# Side-chain edits to a nanobody against a MoaF-like domain

A surface that mixes aromatic rings with charged groups poses two problems at once: the rings favor being covered, while the charges are costly to bury without a partner. The site studied here, on a MoaF-like domain-containing protein from Flammeovirgaceae, is such a surface, with tyrosines, tryptophans and glutamates spread over β-strands and adjoining loops. All structures and outcomes below were computed, and none was measured.

Target sequence: MNKKDLAGKTLVYAYDNGESYQLDFEEKLVKWTCIAGSAKGYSGTEIYDFAEVAPDILFVSWLEKSREVVSAVFNLNTMKVFCSYVYEMEKHQWEGKIISFSGR

Starting nanobody: QVQLQESGGGLVQPGGSLRLSCAASGSTSIFFAMGWYRQDPGKGRELVALITIDGSTKYAGSVKGRFTISRDNAKNTVYLEMSSLKPEDTAVYYCNAKKTHRPIEGSEFWGQGTQVTVSS

Backbone model:
């Protein structure tokens, strides 16, 4: 799977802290939307990098306009997500569950 | 340390206009979201208008079509153009800013408030 294969797909997931997100993939851009939690209704569109690092294990990363660096691993075999991001020189790590992935 | 300073409040007659401004100092980062809340006596603060770093906006239904929010990212400043003001718009208006959409302690900031009074 490459970025052309990912284009048009939607990924929905929820972190253990109650924040939930939807990613809508295009070939070059990803739109993230917070669909539950304290940031519900916020969205942004970012240039992303992608690799399928093992069968059905997706690594996605991007830089947000607020200067946050986001890296996420989506394991479709276990339906788990792990996210690391950097905000103002502080590292944060969240984990949760994949709810759906369009076409899988 | 981030500080938010509101200006532009005051007394105005029904049907009148005001322009609120809020300048953020103490941060070199562009805020993810800036906005205005207002508070009636006996109620919590309620959202009036919100604008994100990409220019997307949200308005309370009671002010849609009468109020316009805008921001100047270079000045870290948010504006609220209020027109067709009604007595029901009388409240303390608070500036709010969030550095990130993520729920991180210390990333949300509030101003001291500015009074808007709509009365004849």
């Amino acid at each position: 799977m490459n970025k052309k294969d990912l284009a048009g797909k939607t990924l929905v997931y929820a972190y253990d802290n109650g924040e939930s997100y939807q990613l809508d993939f295009e070939e070059k851009l990803v739109k993230w939307t917070c669909i539950a939690g304290s940031a519900k209704g916020y969205s942004g569109t970012e240039i992303y990098d992608f690799a399928e690092v093992a069968p059905d294990i997706l690594f996605v990363s991007w830089l947000e306009k607020s200067r946050e660096v986001v890296s996420a691993v989506f394991n479709l075999n276990t339906m788990k997500v792990f996210c690391s991001y950097v905000y103002e020189m502080e590292k944060h790590q969240w984990e949760g569950k994949i709810i759906s992935f369009s076409g899988r | 340390q981030v500080q938010l300073q509101e200006s532009g409040g005051g007394l105005v007659q029904p049907g009148g206009s005001l322009r609120l401004s809020c300048a953020a100092s103490g941060s070199t980062s562009i805020f993810f979201a800036m906005g205005w809340y207002r508070q009636d006596p006996g109620k919590g603060r309620e959202l009036v208008a919100l604008i994100t770093i990409d220019g997307s906006t949200k308005y309370a239904g009671s002010v849609k079509g009468r109020f316009t929010i805008s921001r100047d990212n270079a000045k870290n400043t948010v504006y609220l153009e209020m027109s067709s003001l009604k007595p029901e718009d009388t409240a303390v208006y608070y500036c709010n800013a969030k550095k990130t959409h993520r729920p991180i302690e210390g990333s949300e900031f509030w101003g001291q408030g500015t009074q808007v009074t709509v009365s004849s």

Residues are numbered sequentially along each chain, not by an antibody scheme. Each mutant was built from and compared with the baseline, the best design up to that point.

1. Ser107 to Leu enlarged a CDR3 residue that only grazed the target's Tyr87. The mutant came out behind in the prediction and was dropped. It could not be placed reliably on the target, so its contacts offered no explanation.

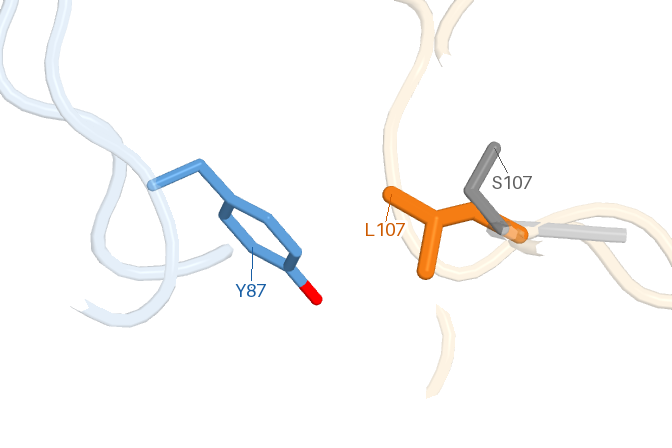
Ser107 to Leu beside target Tyr87, with the old side chain in gray, the new one in orange and target residues in blue. In every panel, a dashed line is a polar contact in that particular model; the discussion ignores those that don't recur across predictions.

2. Ile53 to Met changed a CDR2 residue that rested against target Lys65. This mutant underperformed in silico, leaving the baseline unchanged. Its position on the target was uncertain, though a flexible methionine may have fitted less well than a compact, branched isoleucine.

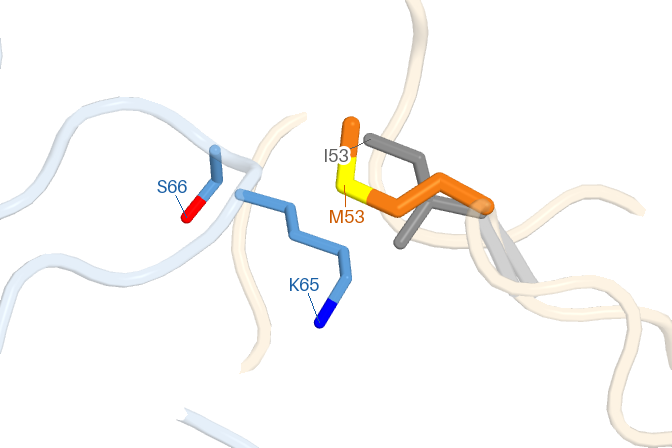
Ile53 to Met near target Lys65 and Ser66.

3. Thr52 to Trp in CDR2 was paired with Thr100 to Leu in CDR3. Thr52 had lain against target Tyr42, while Thr100 had hydrogen-bonded to target Glu68 and touched Tyr87. The pair fell far behind in the prediction and was discarded. No dependable binding geometry emerged; crowding by the indole or loss of a hydroxyl could have been responsible.

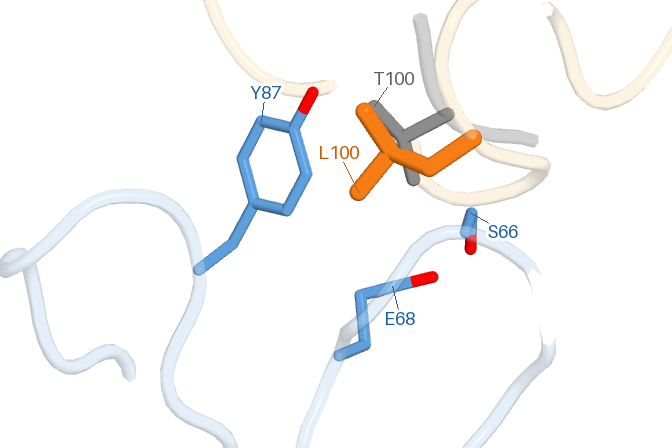
Thr100 to Leu among target Ser66, Glu68 and Tyr87.

4. Thr100 to Arg put a long, positive side chain where threonine had met target Glu68 and Tyr87. The prediction was about level, and the baseline stayed. Arginine lay against both residues and formed a salt bridge with target Glu90, but the hydrogen bond to Glu68 was gone. Binder Ser29 gained a hydrogen bond to target Glu88, against which binder Lys99 no longer packed. Gains and losses apparently cancelled.

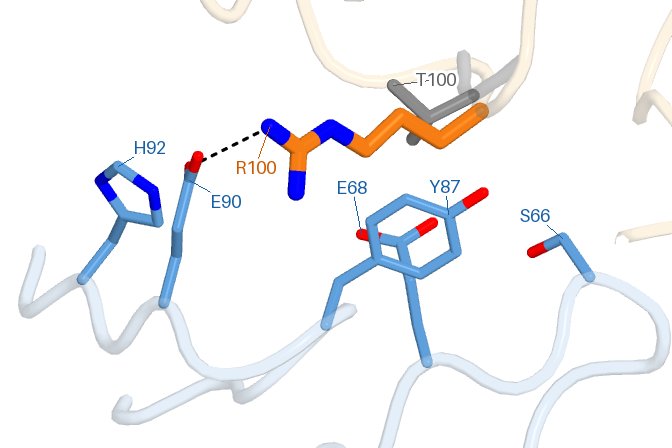
Thr100 to Arg with target Ser66, Glu68, Tyr87, Glu90 and His92.

5. Ser29 to Lys in CDR1 came with Pro103 to Met in CDR3. The serine had only brushed target Glu88, and the proline had sat against target Glu19 and Trp94. This mutant outperformed the baseline in silico and replaced it. Lys29 formed a salt bridge with target Glu68 and a hydrogen bond to the backbone of Ser66. Met103 stayed against target Glu19 and hydrogen-bonded to it through its own backbone, plausibly using the amide hydrogen that proline lacks. Nearby, binder Thr100 switched its hydrogen bond from target Glu68 to Tyr85, and binder Arg102 left its salt bridge with target Glu64. Either edit, or both, could have supplied the gain.

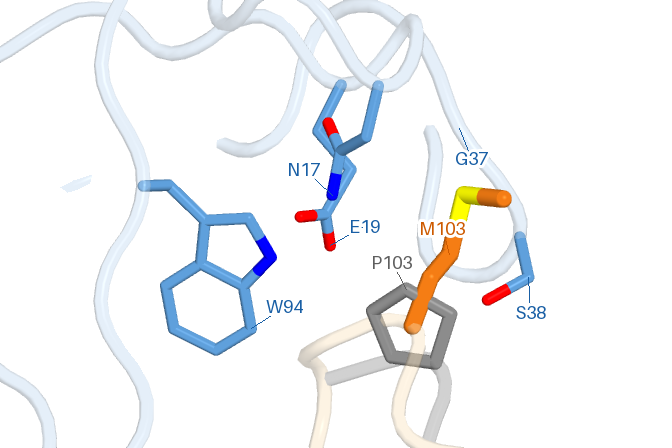
Pro103 to Met with target Asn17, Glu19, Gly37, Ser38 and Trp94.

6. His101 to Phe altered a CDR3 residue that hydrogen-bonded to target Tyr21 and Glu64 and nestled against Trp32. The mutant underperformed by a wide margin in silico and was not kept. The model found no convincing placement for it. Phenylalanine retains a ring but lacks histidine's nitrogens, so it probably left those polar target groups without a partner.

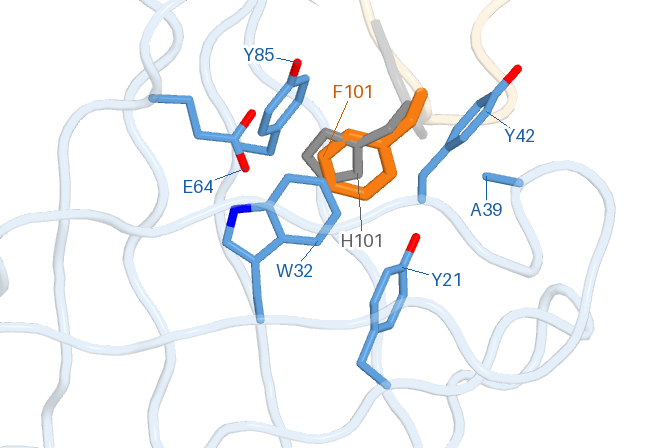
His101 to Phe amid target Tyr21, Trp32, Ala39, Tyr42, Glu64 and Tyr85.

7. Thr100 to Asn and Arg102 to Lys were made together in CDR3. Thr100 had hydrogen-bonded to target Tyr85 and touched Tyr87. Arg102 had formed a salt bridge with target Glu19 while lying among Tyr15, Tyr21, Tyr85 and Trp94. The prediction put the mutant far behind, so both edits were dropped. Its docking was unresolved. Lysine keeps the charge but lacks the flat guanidinium group that suits aromatic surroundings, a possible cause that could not be separated from the asparagine's effect.

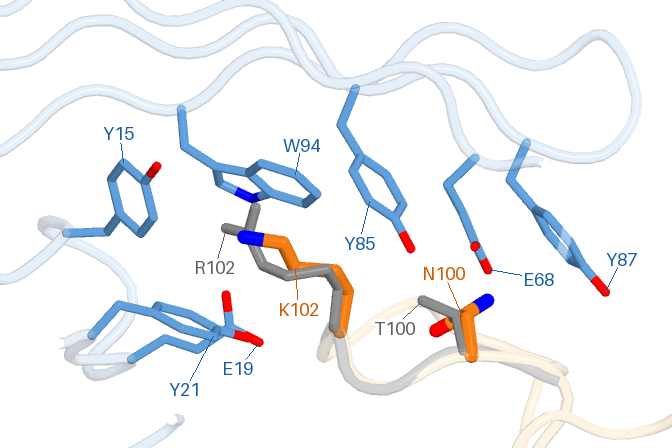
Arg102 to Lys and Thr100 to Asn with target Tyr15, Glu19, Tyr21, Glu68, Tyr85, Tyr87 and Trp94.

8. Lys29 to His, Ile30 to Val and Phe32 to Leu reworked CDR1. Lys29 had engaged target Ser66 and Glu68, Ile30 had skimmed Ser66, and Phe32 had leaned on target Trp32 and Tyr42. The combination came out behind in the prediction and was set aside. His29 only grazed target Arg67 and Glu88, Val30 made no lasting contact, and Leu32 touched Tyr42 and Ser66 but not Trp32. Losing the salt bridge and the aromatic contact probably outweighed new packing against target Tyr42 by binder Ala33, Lys98 and His101.

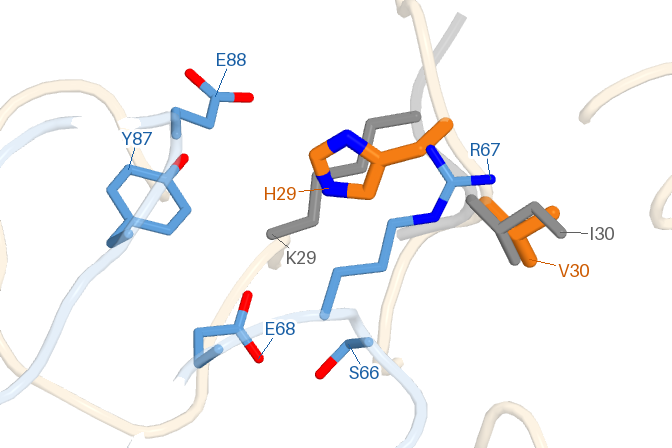
Lys29 to His and Ile30 to Val near target Ser66, Arg67, Glu68, Tyr87 and Glu88.

9. Leu50 to Tyr changed a CDR2 residue lying against target Tyr42. It came out ahead in the prediction, and Tyr50 entered the baseline. The tyrosine kept that contact and added a hydrogen bond to the backbone of target Gly41. Binder Ala33 and Lys98 also settled against target Tyr42, and binder Asp54 against target Lys65. Adding a polar anchor without giving up the packing was the likely benefit.

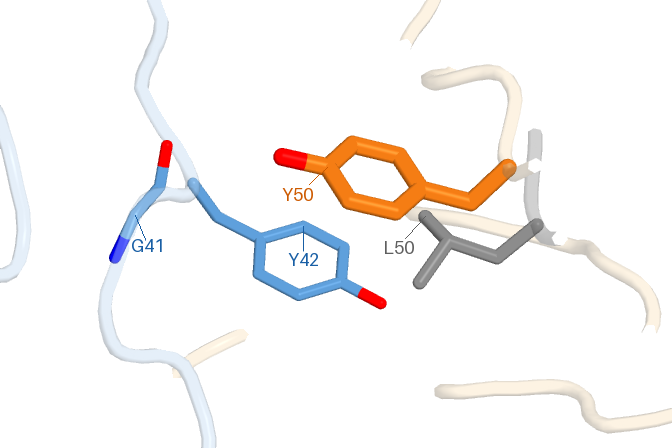
Leu50 to Tyr beside target Gly41 and Tyr42.

10. Tyr50 to Arg, Thr52 to Val and Asp54 to Ile were combined in CDR2. Tyr50 and Thr52 had both touched target Tyr42, with Tyr50 also bonding to Gly41, and Asp54 had met target Lys65. In silico the mutant underperformed heavily, and the baseline stood. No trustworthy complex was predicted, so the cause stayed unclear, although the edits removed two hydroxyls and an acid beside a target lysine.

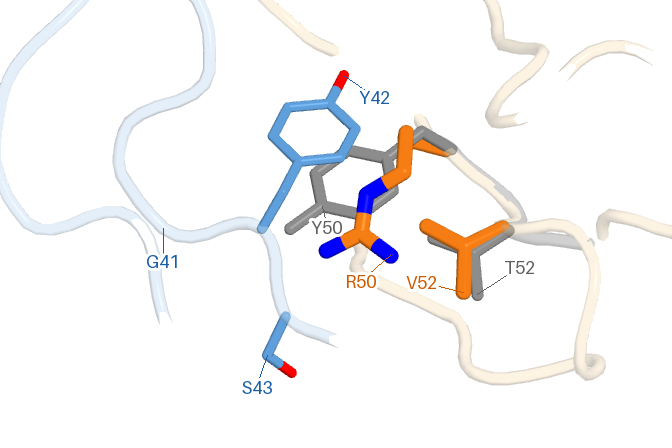
Tyr50 to Arg and Thr52 to Val, laid onto the earlier design's pose, with target Gly41, Tyr42 and Ser43.

11. Asp54 to Glu lengthened the CDR2 acid beside target Lys65, while Ile104 to Val shortened a CDR3 residue touching target Tyr85, Tyr87, His92 and Trp94. The mutant trailed in the prediction and was not adopted. Glu54 gained a salt bridge with target Lys65 and a hydrogen bond to the backbone of Thr45, but came close to the like-charged Glu46. Val104 no longer reached target Tyr85, and binder Lys29 and Arg102 lost their salt bridges. Repulsion, looser packing or those lost charge pairs may have cost more than was gained.

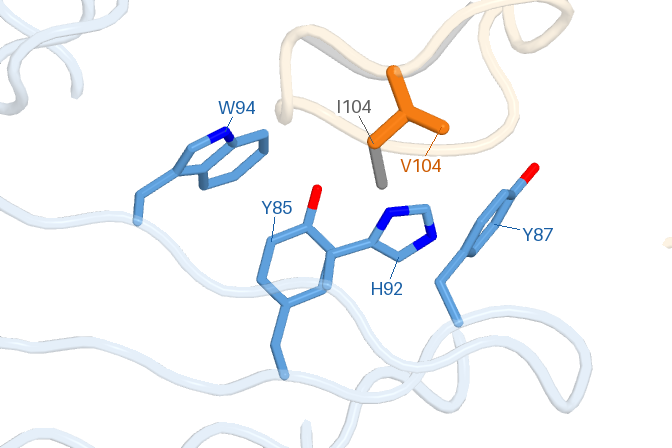
Ile104 to Val among target Tyr85, Tyr87, His92 and Trp94.

12. Thr52 to Ser and Ile53 to Val each trimmed a carbon from CDR2. Thr52 had contacted target Tyr42, and Ile53 target Lys65 and Ser66. The result underperformed in silico and was dropped. Ser52 had no persistent contact, Val53 reached only Lys65, and binder Ala33 came away from target Tyr42. The smaller side chains seemed to leave the interface underfilled.

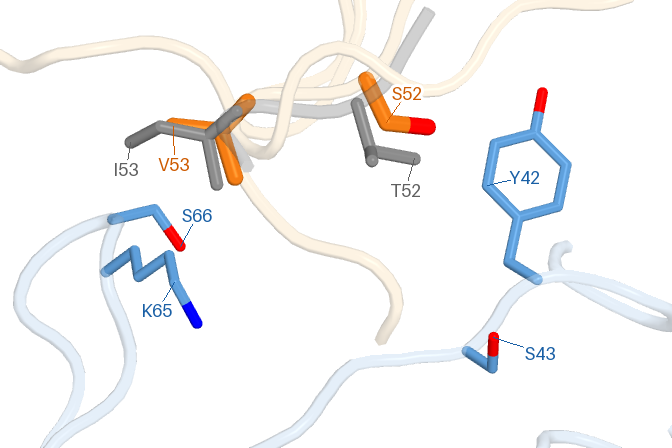
Ile53 to Val and Thr52 to Ser with target Tyr42, Ser43, Lys65 and Ser66.

13. Lys29 to Ser restored the original CDR1 residue in place of the lysine paired with target Glu68. The reversion came out behind in the prediction, so lysine stayed. Serine hydrogen-bonded to target Glu88 instead, apparently a poorer exchange for the salt bridge. This single edit showed that Lys29 helped in the model, without settling what Met103 contributed.

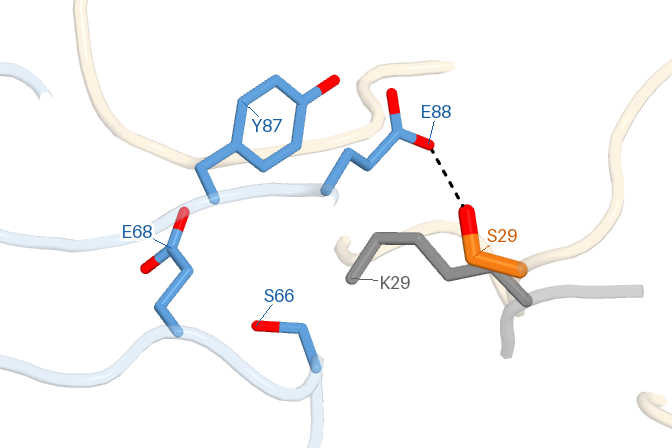
Lys29 to Ser near target Ser66, Glu68, Tyr87 and Glu88.

14. Tyr50 to Leu in CDR2 accompanied His101 to Pro and Met103 to Gly in CDR3. Tyr50 had engaged target Gly41 and Tyr42, His101 target Tyr21, Trp32 and Glu64, and Met103 target Glu19. The mutant finished far behind in the prediction and was rejected. Leu50 kept only the Tyr42 contact, Pro101 only Trp32, and Gly103 only the backbone hydrogen bond to Glu19. Binder Arg102 moved its salt bridge from target Glu19 to Glu64. Losing the histidine's hydrogen bonds was a plausible cause, consistent with mutant 6, but the other edits may have shared in it.

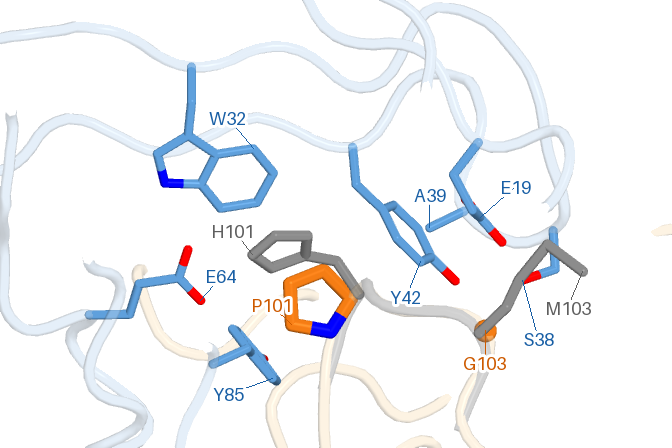
His101 to Pro and Met103 to Gly with target Glu19, Trp32, Ser38, Ala39, Tyr42, Glu64 and Tyr85.

15. Phe32 to Leu, this time alone, replaced the CDR1 ring that lay against target Trp32 and Tyr42. It underperformed greatly in silico, and phenylalanine was retained. Leucine made only glancing contact with target Tyr42 and Ser66, suggesting that hydrophobicity could not substitute for a broad aromatic face. The contacts did not clearly explain why mutant 8, which carried this edit on an earlier baseline, had lost less.

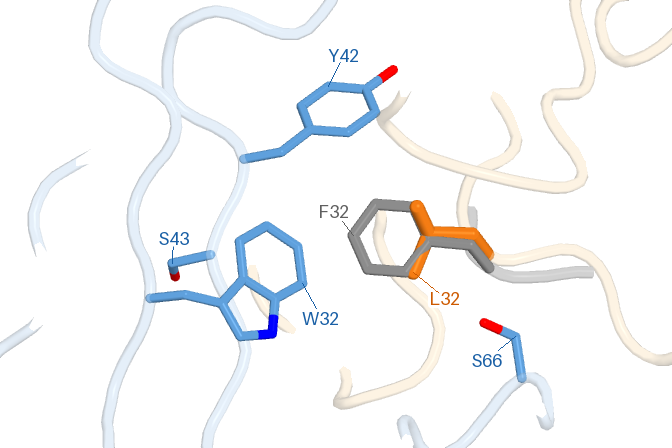
Phe32 to Leu with target Trp32, Tyr42, Ser43 and Ser66.

16. Tyr50 to Ser and Lys58 to Ile in CDR2 were joined by Lys99 to Ala in CDR3. Tyr50 had bonded to target Gly41 and touched Tyr42, Lys58 had made no stable contact, and Lys99 had lain against target Tyr87 and formed a salt bridge with Glu88. The mutant came out ahead in the prediction and became the baseline. Ser50 both touched and hydrogen-bonded to target Tyr42, Ile58 joined the packing around that ring, and Ala99 kept the Tyr87 contact. Binder Asp54 gained a salt bridge with target Lys65, and binder Ser107 settled against target Tyr87. A better fit around Tyr42 may have outweighed the lost Glu88 pairing, though no edit could be credited alone.

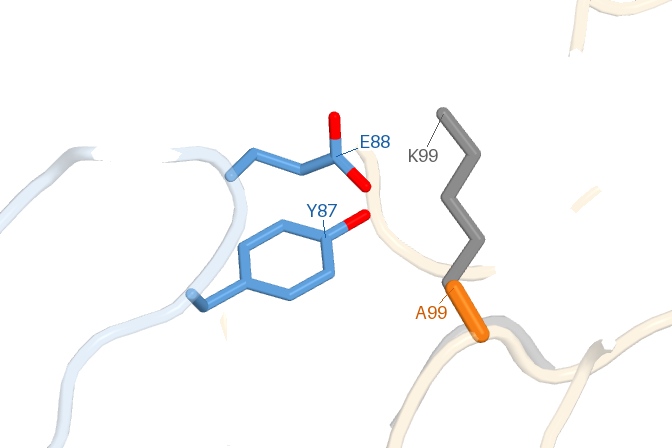
Lys99 to Ala beside target Tyr87 and Glu88.

17. Gly106 to Ser and Ser107 to Tyr enlarged neighboring CDR3 residues, of which the glycine had grazed target Tyr87 and the serine had rested on it. The prediction placed this mutant far behind, and neither edit was kept. Ser106 made no lasting contact, while Tyr107 touched target Tyr87 and hydrogen-bonded to Glu90. However, binder Thr100 and Ile104 lost contact with Tyr87, and binder Asp54 lost its salt bridge with target Lys65. The added bulk may have displaced the loop, in keeping with leucine's result at position 107.

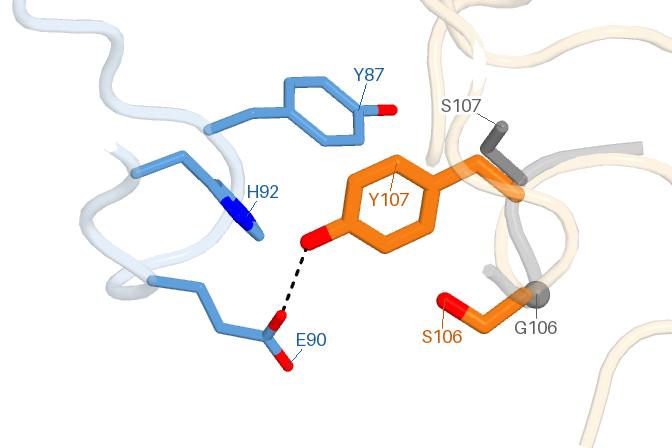
Ser107 to Tyr and Gly106 to Ser with target Tyr87, Glu90 and His92.

The best design overall was mutant 16, which differed from the start by Ser29 to Lys, Leu50 to Ser, Lys58 to Ile, Lys99 to Ala and Pro103 to Met. It far outperformed the starting nanobody in silico, although its predicted interface carried only moderate confidence.

Final nanobody: QVQLQESGGGLVQPGGSLRLSCAASGSTKIFFAMGWYRQDPGKGRELVASITIDGSTIYAGSVKGRFTISRDNAKNTVYLEMSSLKPEDTAVYYCNAKATHRMIEGSEFWGQGTQVTVSS

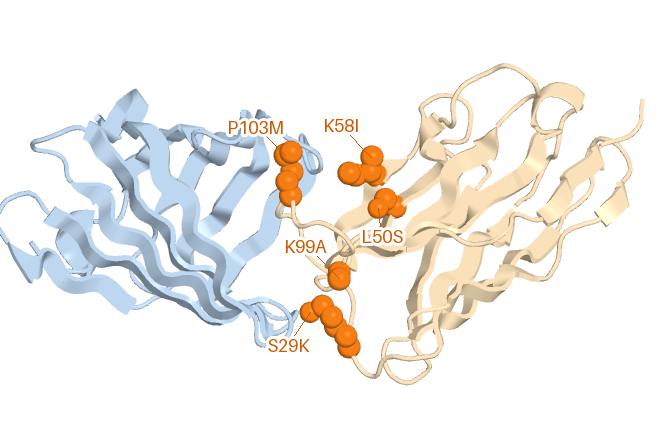
The whole final complex, with the target in pale blue, the binder in pale orange and side chains that differ from the start as orange spheres.

For this target, the predictions favored a CDR3 that served rings and acids together. Binder His101 offered a hydrogen-bonding ring to target Tyr21 and Glu64, Arg102 paired with target Glu19 amid aromatic residues, and Ile104 filled the space by target Tyr85, Tyr87, His92 and Trp94. The support for Arg102 and Ile104 came from their contacts and from combined edits. The backbone of binder residue 103 supplied a further hydrogen bond to target Glu19.

Around target Tyr42, the predictions favored an aromatic Phe32 on the binder and a hydroxyl-bearing residue at position 50, with Thr52 and Ile58 completing the packing in the best design. Toward the edge, they favored binder Lys29 opposite target Glu68, and Ile53 and Asp54 beside target Lys65.

They disfavored removing His101's polar groups, replacing Phe32 with leucine, trimming snug side chains and adding bulk around binder position 107. A new salt bridge was not enough by itself: in these models, added contacts tended to pay off when the central ones survived.